Point mutations in a minibinder against a bacterial SRPBCC domain-containing protein

The target was a bacterial SRPBCC domain-containing protein.

Target sequence: MLEIAHRIGIKAPVAQVYQALATPEGVAGWWTEETDGDRHPGGILQLRFTANGEDRGAMQMKLRELQPSSLVLWEVLARPPEWTGTHIRFALHQEGEYSIVLFTHDGWGERAEFIRHCNTKWAMFLMSLKSLLETGSGQPSPRDIKIDEWN

Starting binder sequence: MLSEEEKKERFRERMRAKAERTVRRLAFGLFATGGLDLSDEEIYKKMEEEVLEEFSPEELKEYGVTKEEMKKAFKKLREEMRAAQ

The two are predicted to dock like this:
């Protein structure tokens, strides 16, 4: 089974990194500005990506695990079809001045060109997360860099 | 079917929701790097810029929302969010 995996170091307290991943206002700072929802285990995070005025419906993430300063685990409940049933995991630990984020997005059914696109976009959004926490500003959708016709 | 007044009111609700999310997002970023008061003029100035970028002049015209109405709405939102602190 295929997975997307990244490692990134962020010069910020791990508790602040956790908050950026575990709260709607935090996620809005690095992934997509159109983020609303819960902040408790078992809750739902709702996100919208809009490009050129087209709304493709809300992505929904179940907050499967929220371990303060240690782990955020999302299960994709809806949208896009390729993501449904997959898991997105942020595991956190401290190495000196860096809070290390070990990212995985797994549960993909088959190798597809779409996975390659998502691999690049995840790297870019993790850099957005780093920028948010180190400077106060990320590059969430719709202000993210567009890389192809899938955005 | 929605009336013209209902369509305009729903559009205003969308703009207000965007403005509130924007303030909370910007406040999170400033909090993450050192903490700031939500009364900071810079946060609200950035929020207004981002909302005006999001809602095109064509959309504003379609729903009959003027710049003056928007400025009044932003001022009211700032007052409401400061009171909720």
């Amino acid at each position: 089974m295929l997975e997307i995996a990244h490692r990134i170091g962020i010069k910020a307290p791990v508790a602040q990194v956790y908050q950026a991943l575990a709260t709607p206002e935090g996620v809005a700072g690095w992934w997509t500005e159109e983020t609303d929802g819960d902040r408790h285990p078992g809750g739902i995070l709702q996100l919208r990506f809009t490009a050129n005025g087209e709304d493709r419906g809300a992505m929904q993430m179940k907050l499967r695990e929220l371990q303060p300063s240690s782990l955020v685990l999302w299960e994709v409940l809806a949208r896009p079809p390729e993501w449904t049933g997959t898991h997105i995991r942020f595991a956190l630990h401290q190495e000196g001045e860096y809070s290390i984020v070990l990212f995985t997005h797994d549960g993909w059914g088959e190798r597809a060109e779409f996975i390659r696109h998502c691999n690049t976009k995840w790297a870019m959004f993790l850099m957005s997360l780093k920028s948010l926490l180190e400077t106060g500003s990320g590059q969430p959708s719709p202000r993210d860099i567009k890389i192809d016709e899938w955005n | 079917m929605l009336s013209e007044e209902e369509k305009k009111e729903r559009f205003r609700e969308r703009m207000r929701a965007k403005a509130e999310r924007t303030v909370r997002r910007l406040a999170f970023g400033l909090f993450a790097t050192g903490g700031l008061d939500l009364s900071d003029e810079e946060i609200y100035k950035k929020m207004e810029e981002e909302v005006l970028e999001e809602f095109s002049p064509e959309e504003l015209k379609e729903y009959g929302v003027t710049k003056e109405e928007m400025k009044k709405a932003f001022k009211k939102l700032r007052e409401e969010m400061r009171a909720a602190q």

All structures and binding effects reported here came from computation, not measurement.

The binder mutation p.Lys18Glu, when compared with the starting parent sequence, was predicted to produce much looser binding. Lys18, in helix 1, had formed a salt bridge with target Glu33, and the variant had no reliable pose. The charge reversal probably replaced attraction with repulsion.

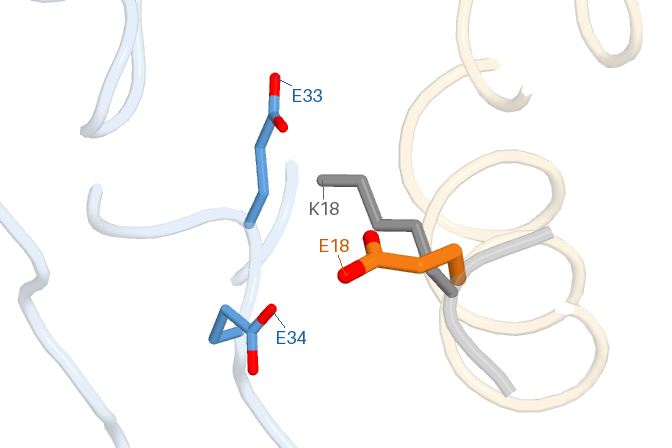
p.Lys18Glu laid onto the parent pose near target Glu33 and Glu34, with the old side chain gray, the new one orange and target residues blue. The close-ups each come from a single predicted structure, whose polar contacts are dashed; the description keeps to bonds found in a majority of the models.

The p.Ala32Leu variant's affinity was estimated to be lower than that of the parent sequence. Ala32, in helix 1, had only grazed target Gln16 and Leu133. With leucine the placement became uncertain, suggesting too little room for a larger side chain.

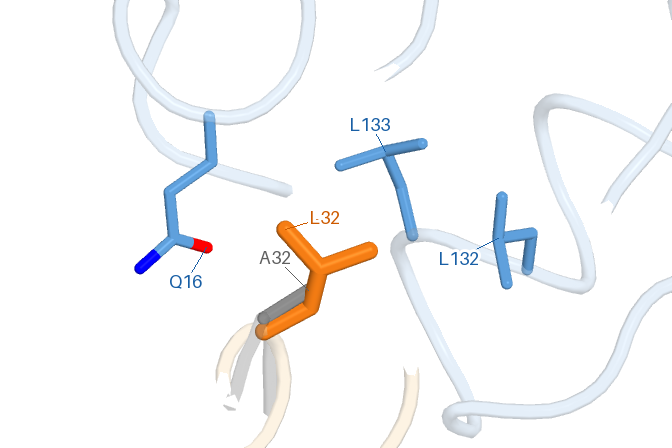
p.Ala32Leu with target Gln16, Leu132 and Leu133.

With p.Thr33Glu, predicted affinity decreased sharply relative to the parent sequence. Thr33, in helix 1, had rested against target Thr135, and no dependable complex emerged without it. A longer, charged side chain may have fitted poorly there, close to target Glu134.

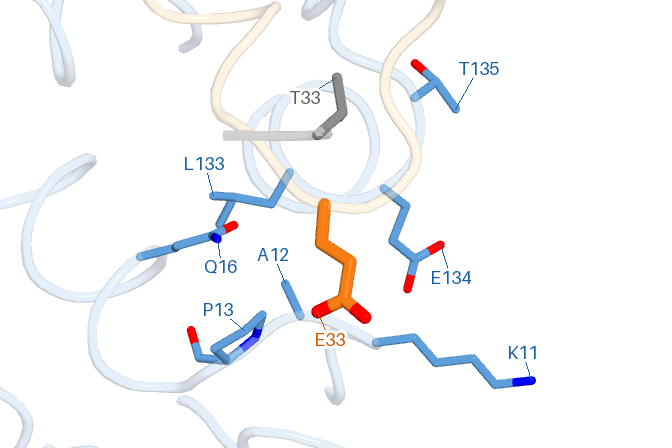
p.Thr33Glu with target residues including Leu133, Glu134 and Thr135.

The mutation p.Arg21Val was predicted to bind much more loosely than the parent sequence. Arg21, in helix 1, had lain against target Glu34 and formed salt bridges with Glu34 and Asp36. Short, uncharged valine could make no such bridges, which likely explains why the variant had no well-defined pose.

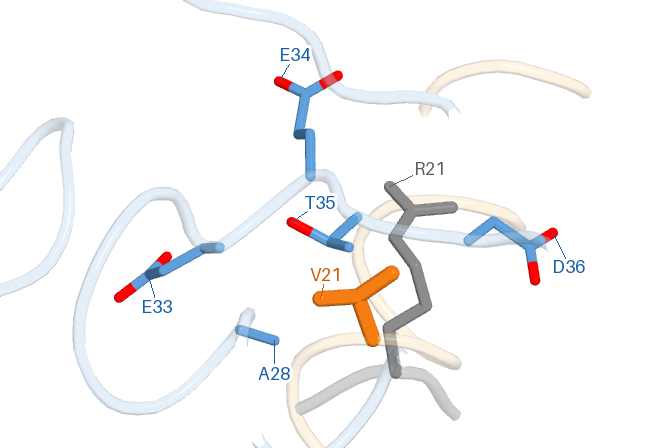
p.Arg21Val with target residues including Glu33, Glu34 and Asp36.

The p.Lys67Leu variant's affinity was estimated to exceed that of the parent sequence, which it replaced. Neither residue at this helix 4 position touched the target consistently, but contacts shifted elsewhere. Binder Thr33 gained packing with target Gly136, and binder Leu77 with target Glu25, although binder Glu80 also approached that like-charged residue. Binder Glu50 and Glu54 no longer lay near the acidic target residues Glu33 and Glu34, respectively, and the Lys18 salt bridge was lost. Leucine may have acted indirectly, by adjusting how the binder's helices sat together.

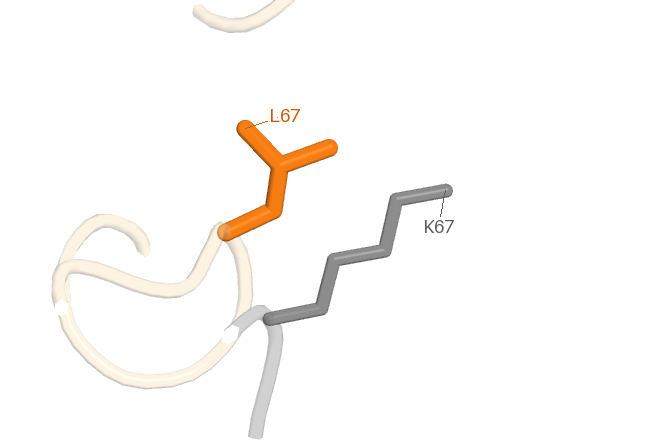
p.Lys67Leu, with the old binder laid onto the new pose and no target residue close enough to draw.

With p.Arg21Phe, modelled affinity fell far below that of the new parent sequence, in which Arg21 both packed and formed a salt bridge with target Asp36. Phenylalanine kept the packing but lost the bridge. Together with the valine result, this suggested that the position needed positive charge more than bulk.

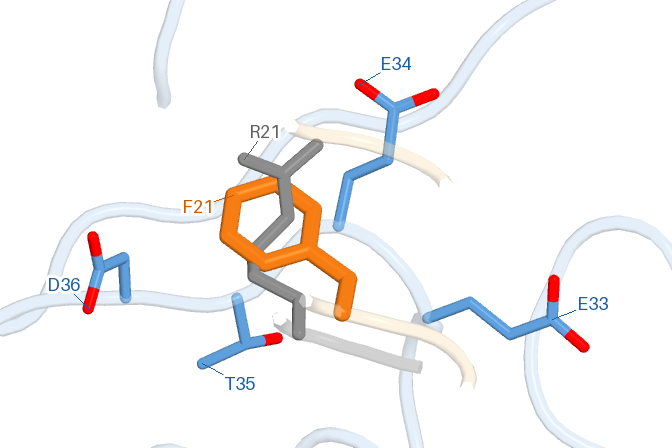
p.Arg21Phe with target Glu33, Glu34, Thr35 and Asp36.

Compared with the parent sequence, p.Arg25Asn was predicted to loosen binding greatly. Arg25, in helix 1, had stretched across target Ala28, Gly29 and Glu33 and formed a salt bridge with Glu33, despite the like charge of target Arg143 nearby. Asparagine lacked both the reach and the charge, and the variant could not be placed with confidence.

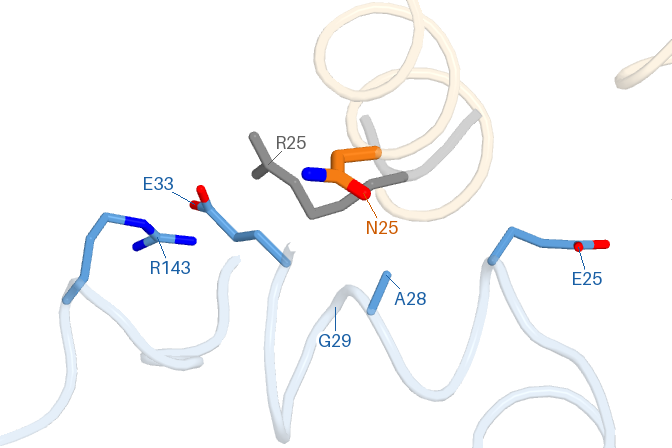
p.Arg25Asn with target Glu25, Ala28, Gly29, Glu33 and Arg143.

The p.Arg25His variant's affinity was estimated to be far lower than that of the parent sequence. Histidine still packed against target Ala28 and Glu33 but lost the Gly29 contact and the salt bridge. A mostly neutral ring was apparently a poor substitute, even though it removed the like-charge pairing with target Arg143.

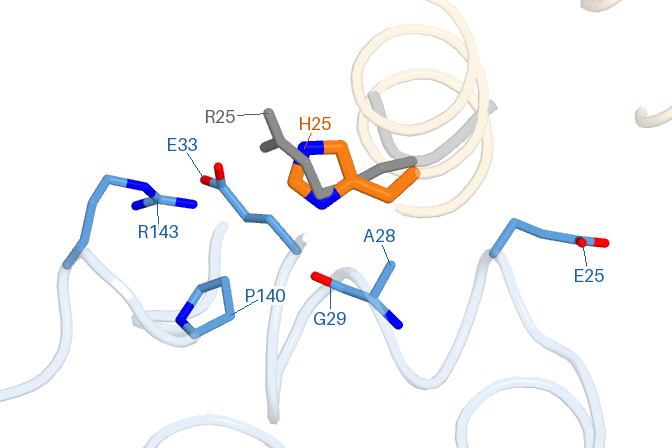
p.Arg25His with target residues including Ala28, Gly29, Glu33 and Arg143.

With p.Arg24Glu, computed affinity decreased steeply relative to the parent sequence. Arg24, in helix 1, had packed and formed a salt bridge with target Glu25 while lying near target Arg39. Glutamate lost both interactions and put a negative charge beside Glu25, which presumably outweighed any relief of repulsion from Arg39.

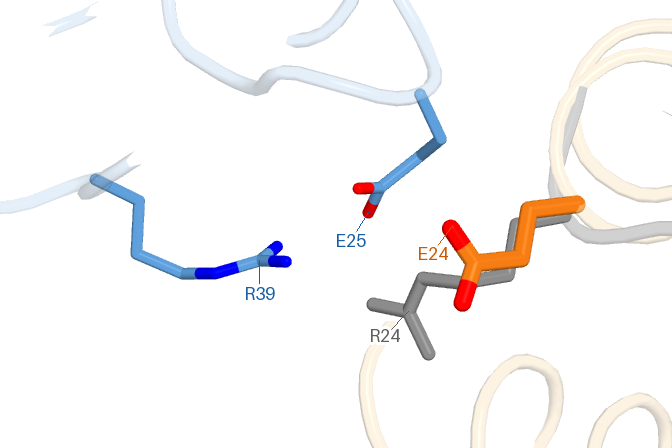
p.Arg24Glu with target Glu25 and Arg39.

The mutation p.Arg25Ser was predicted to produce looser binding than the parent sequence. Serine merely brushed target Glu25, Ala28 and Gly29, and the salt bridge with Glu33 was gone, again pointing to a need for length and positive charge. The contacts did not explain why serine cost less than asparagine or histidine.

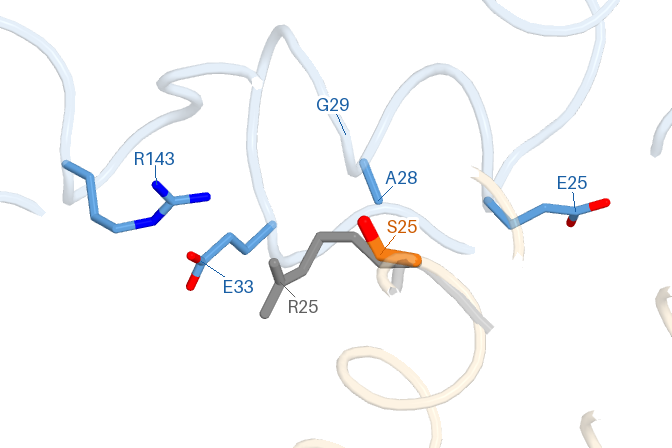
p.Arg25Ser with target Glu25, Ala28, Gly29, Glu33 and Arg143.

The p.Glu50Phe variant's affinity was estimated to be higher than that of the parent sequence, and the mutation was carried forward with p.Lys67Leu. This helix 2 position made no persistent target contact before or after, so contacts did not explain the gain. Removing a negative charge may have suited the acidic target surface.

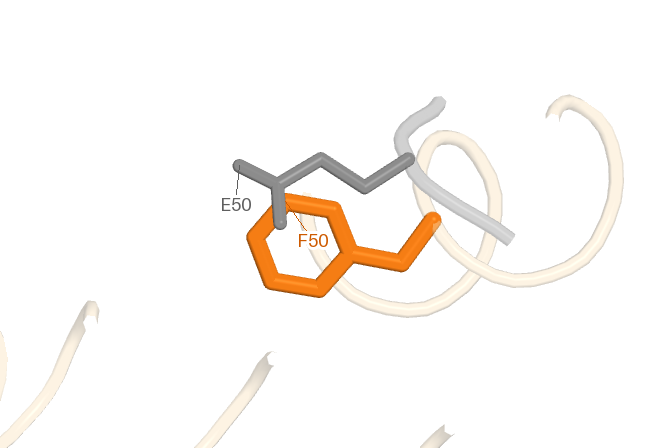
p.Glu50Phe, with no target residue close enough to draw.

With p.Glu20Met, predicted affinity increased relative to the parent sequence, and this mutation was also retained. Neither side chain at this helix 1 position engaged the target steadily, but binder Thr33 gained packing against target Leu133. The benefit was probably indirect, perhaps from a small shift of the helix or from the reduced negative charge.

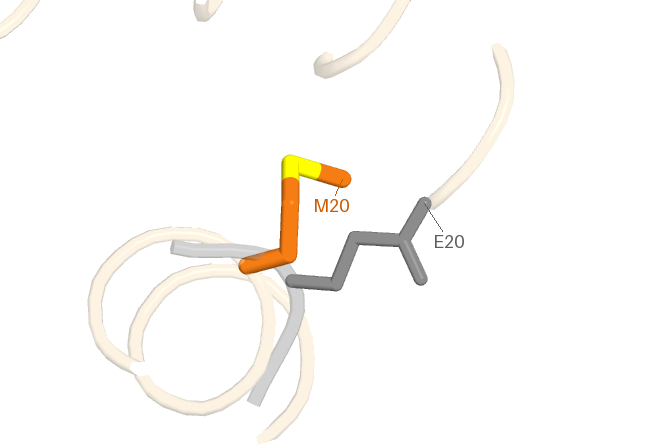
p.Glu20Met, with no target residue near enough to be shown.

The mutation p.Phe28Gln, when compared with the updated parent sequence, was predicted to produce much looser binding. Phe28, in helix 1, had nestled among target Gln19, Ala20, Glu25, Gly26 and Leu132, all in helices. The variant had no trustworthy pose, suggesting that polar, flexible glutamine could not fill this site as the flat, nonpolar ring had.

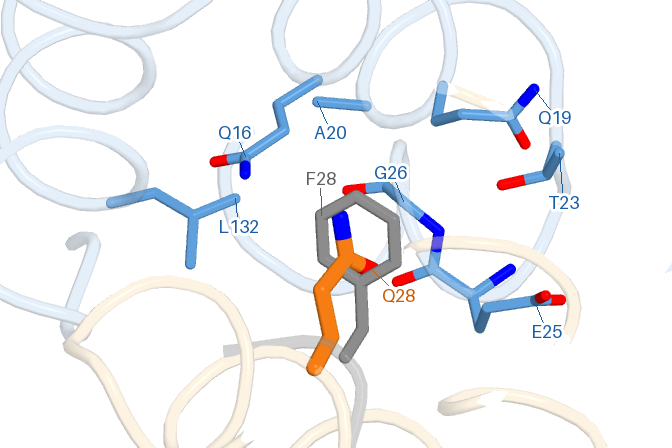
p.Phe28Gln with target residues including Gln19, Ala20, Glu25, Gly26 and Leu132.

The p.Leu52Ser variant's affinity was estimated to be close to that of the parent sequence, which was kept. Neither leucine nor serine at this helix 2 position had lasting contact with the target.

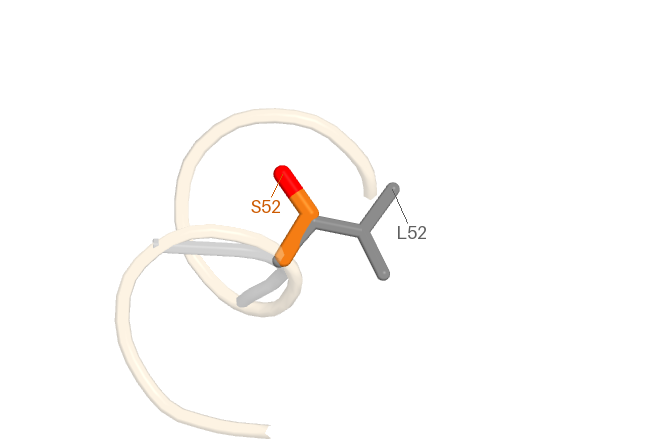
p.Leu52Ser, with no target residue within drawing distance.

With p.Lys7Arg, modelled affinity roughly matched that of the parent sequence, and the mutation was not adopted. The exchange preserved a positive charge early in helix 1, where neither residue held a target contact.

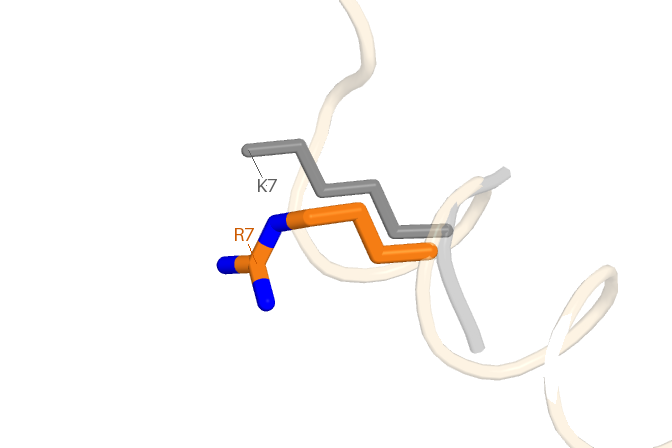
p.Lys7Arg, with no target residue close enough to draw.

The mutation p.Arg14Lys was predicted to produce binding about equivalent to that of the parent sequence, which again stayed in place. It likewise conserved charge at a helix 1 position with no steady role at the interface.

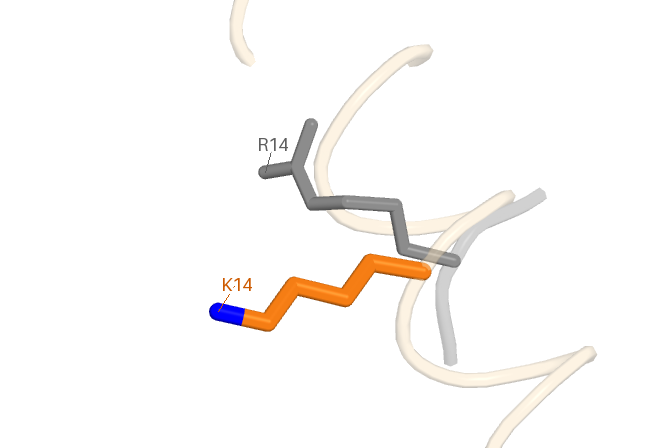
p.Arg14Lys, with no target residue near enough to be shown.

The p.Leu36Ala variant's affinity was estimated to be lower than that of the parent sequence. Leu36, in a loop following helix 1, had lightly touched target Gln16. Alanine lost that contact, and binder Thr33 lost its packing with target Leu133, so leucine may have helped position the end of the helix.

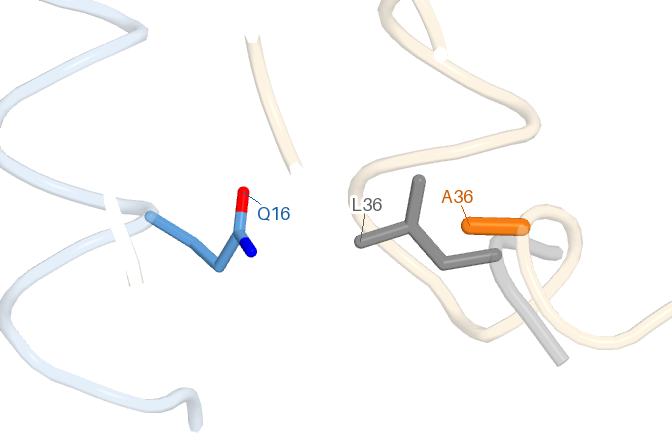
p.Leu36Ala with target Gln16.

The best design combined p.Glu20Met, p.Glu50Phe and p.Lys67Leu. It had a confidently modelled interface and was predicted to bind far more tightly than the starting design.

Final binder sequence: MLSEEEKKERFRERMRAKAMRTVRRLAFGLFATGGLDLSDEEIYKKMEEFVLEEFSPEELKEYGVTLEEMKKAFKKLREEMRAAQ

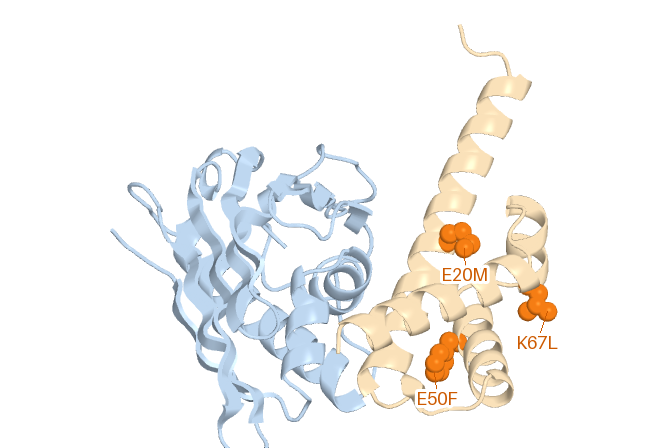
The whole final complex, with the target pale blue, the binder pale orange and side chains that differ from the start as orange spheres.

For this target, the predictions favored a binder helix 1 carrying long, positive side chains beside a large nonpolar one. Arg21 paired with target Asp36, and Arg25 with target Glu33. Arg24 was also favored over glutamate, although its bridge to target Glu25 was not among the final contacts. Aromatic Phe28 occupied the site between target Gln19, Ala20, Glu25, Gly26 and Leu132, while small, uncharged Thr33 lay against target Leu133, Thr135 and Gly136. Outside helix 1, binder Glu54 paired with target Arg143 and binder Leu77 packed against target Glu25, though neither position was varied.

The predictions also favored a small residue at binder position 32, leucine over alanine at 36, and nonpolar replacements for the charged residues at 20, 50 and 67, none of which contacted the target steadily. They argued against glutamate at binder positions 18, 24 and 33, neutral replacements for Arg21 or Arg25, and a polar replacement for Phe28.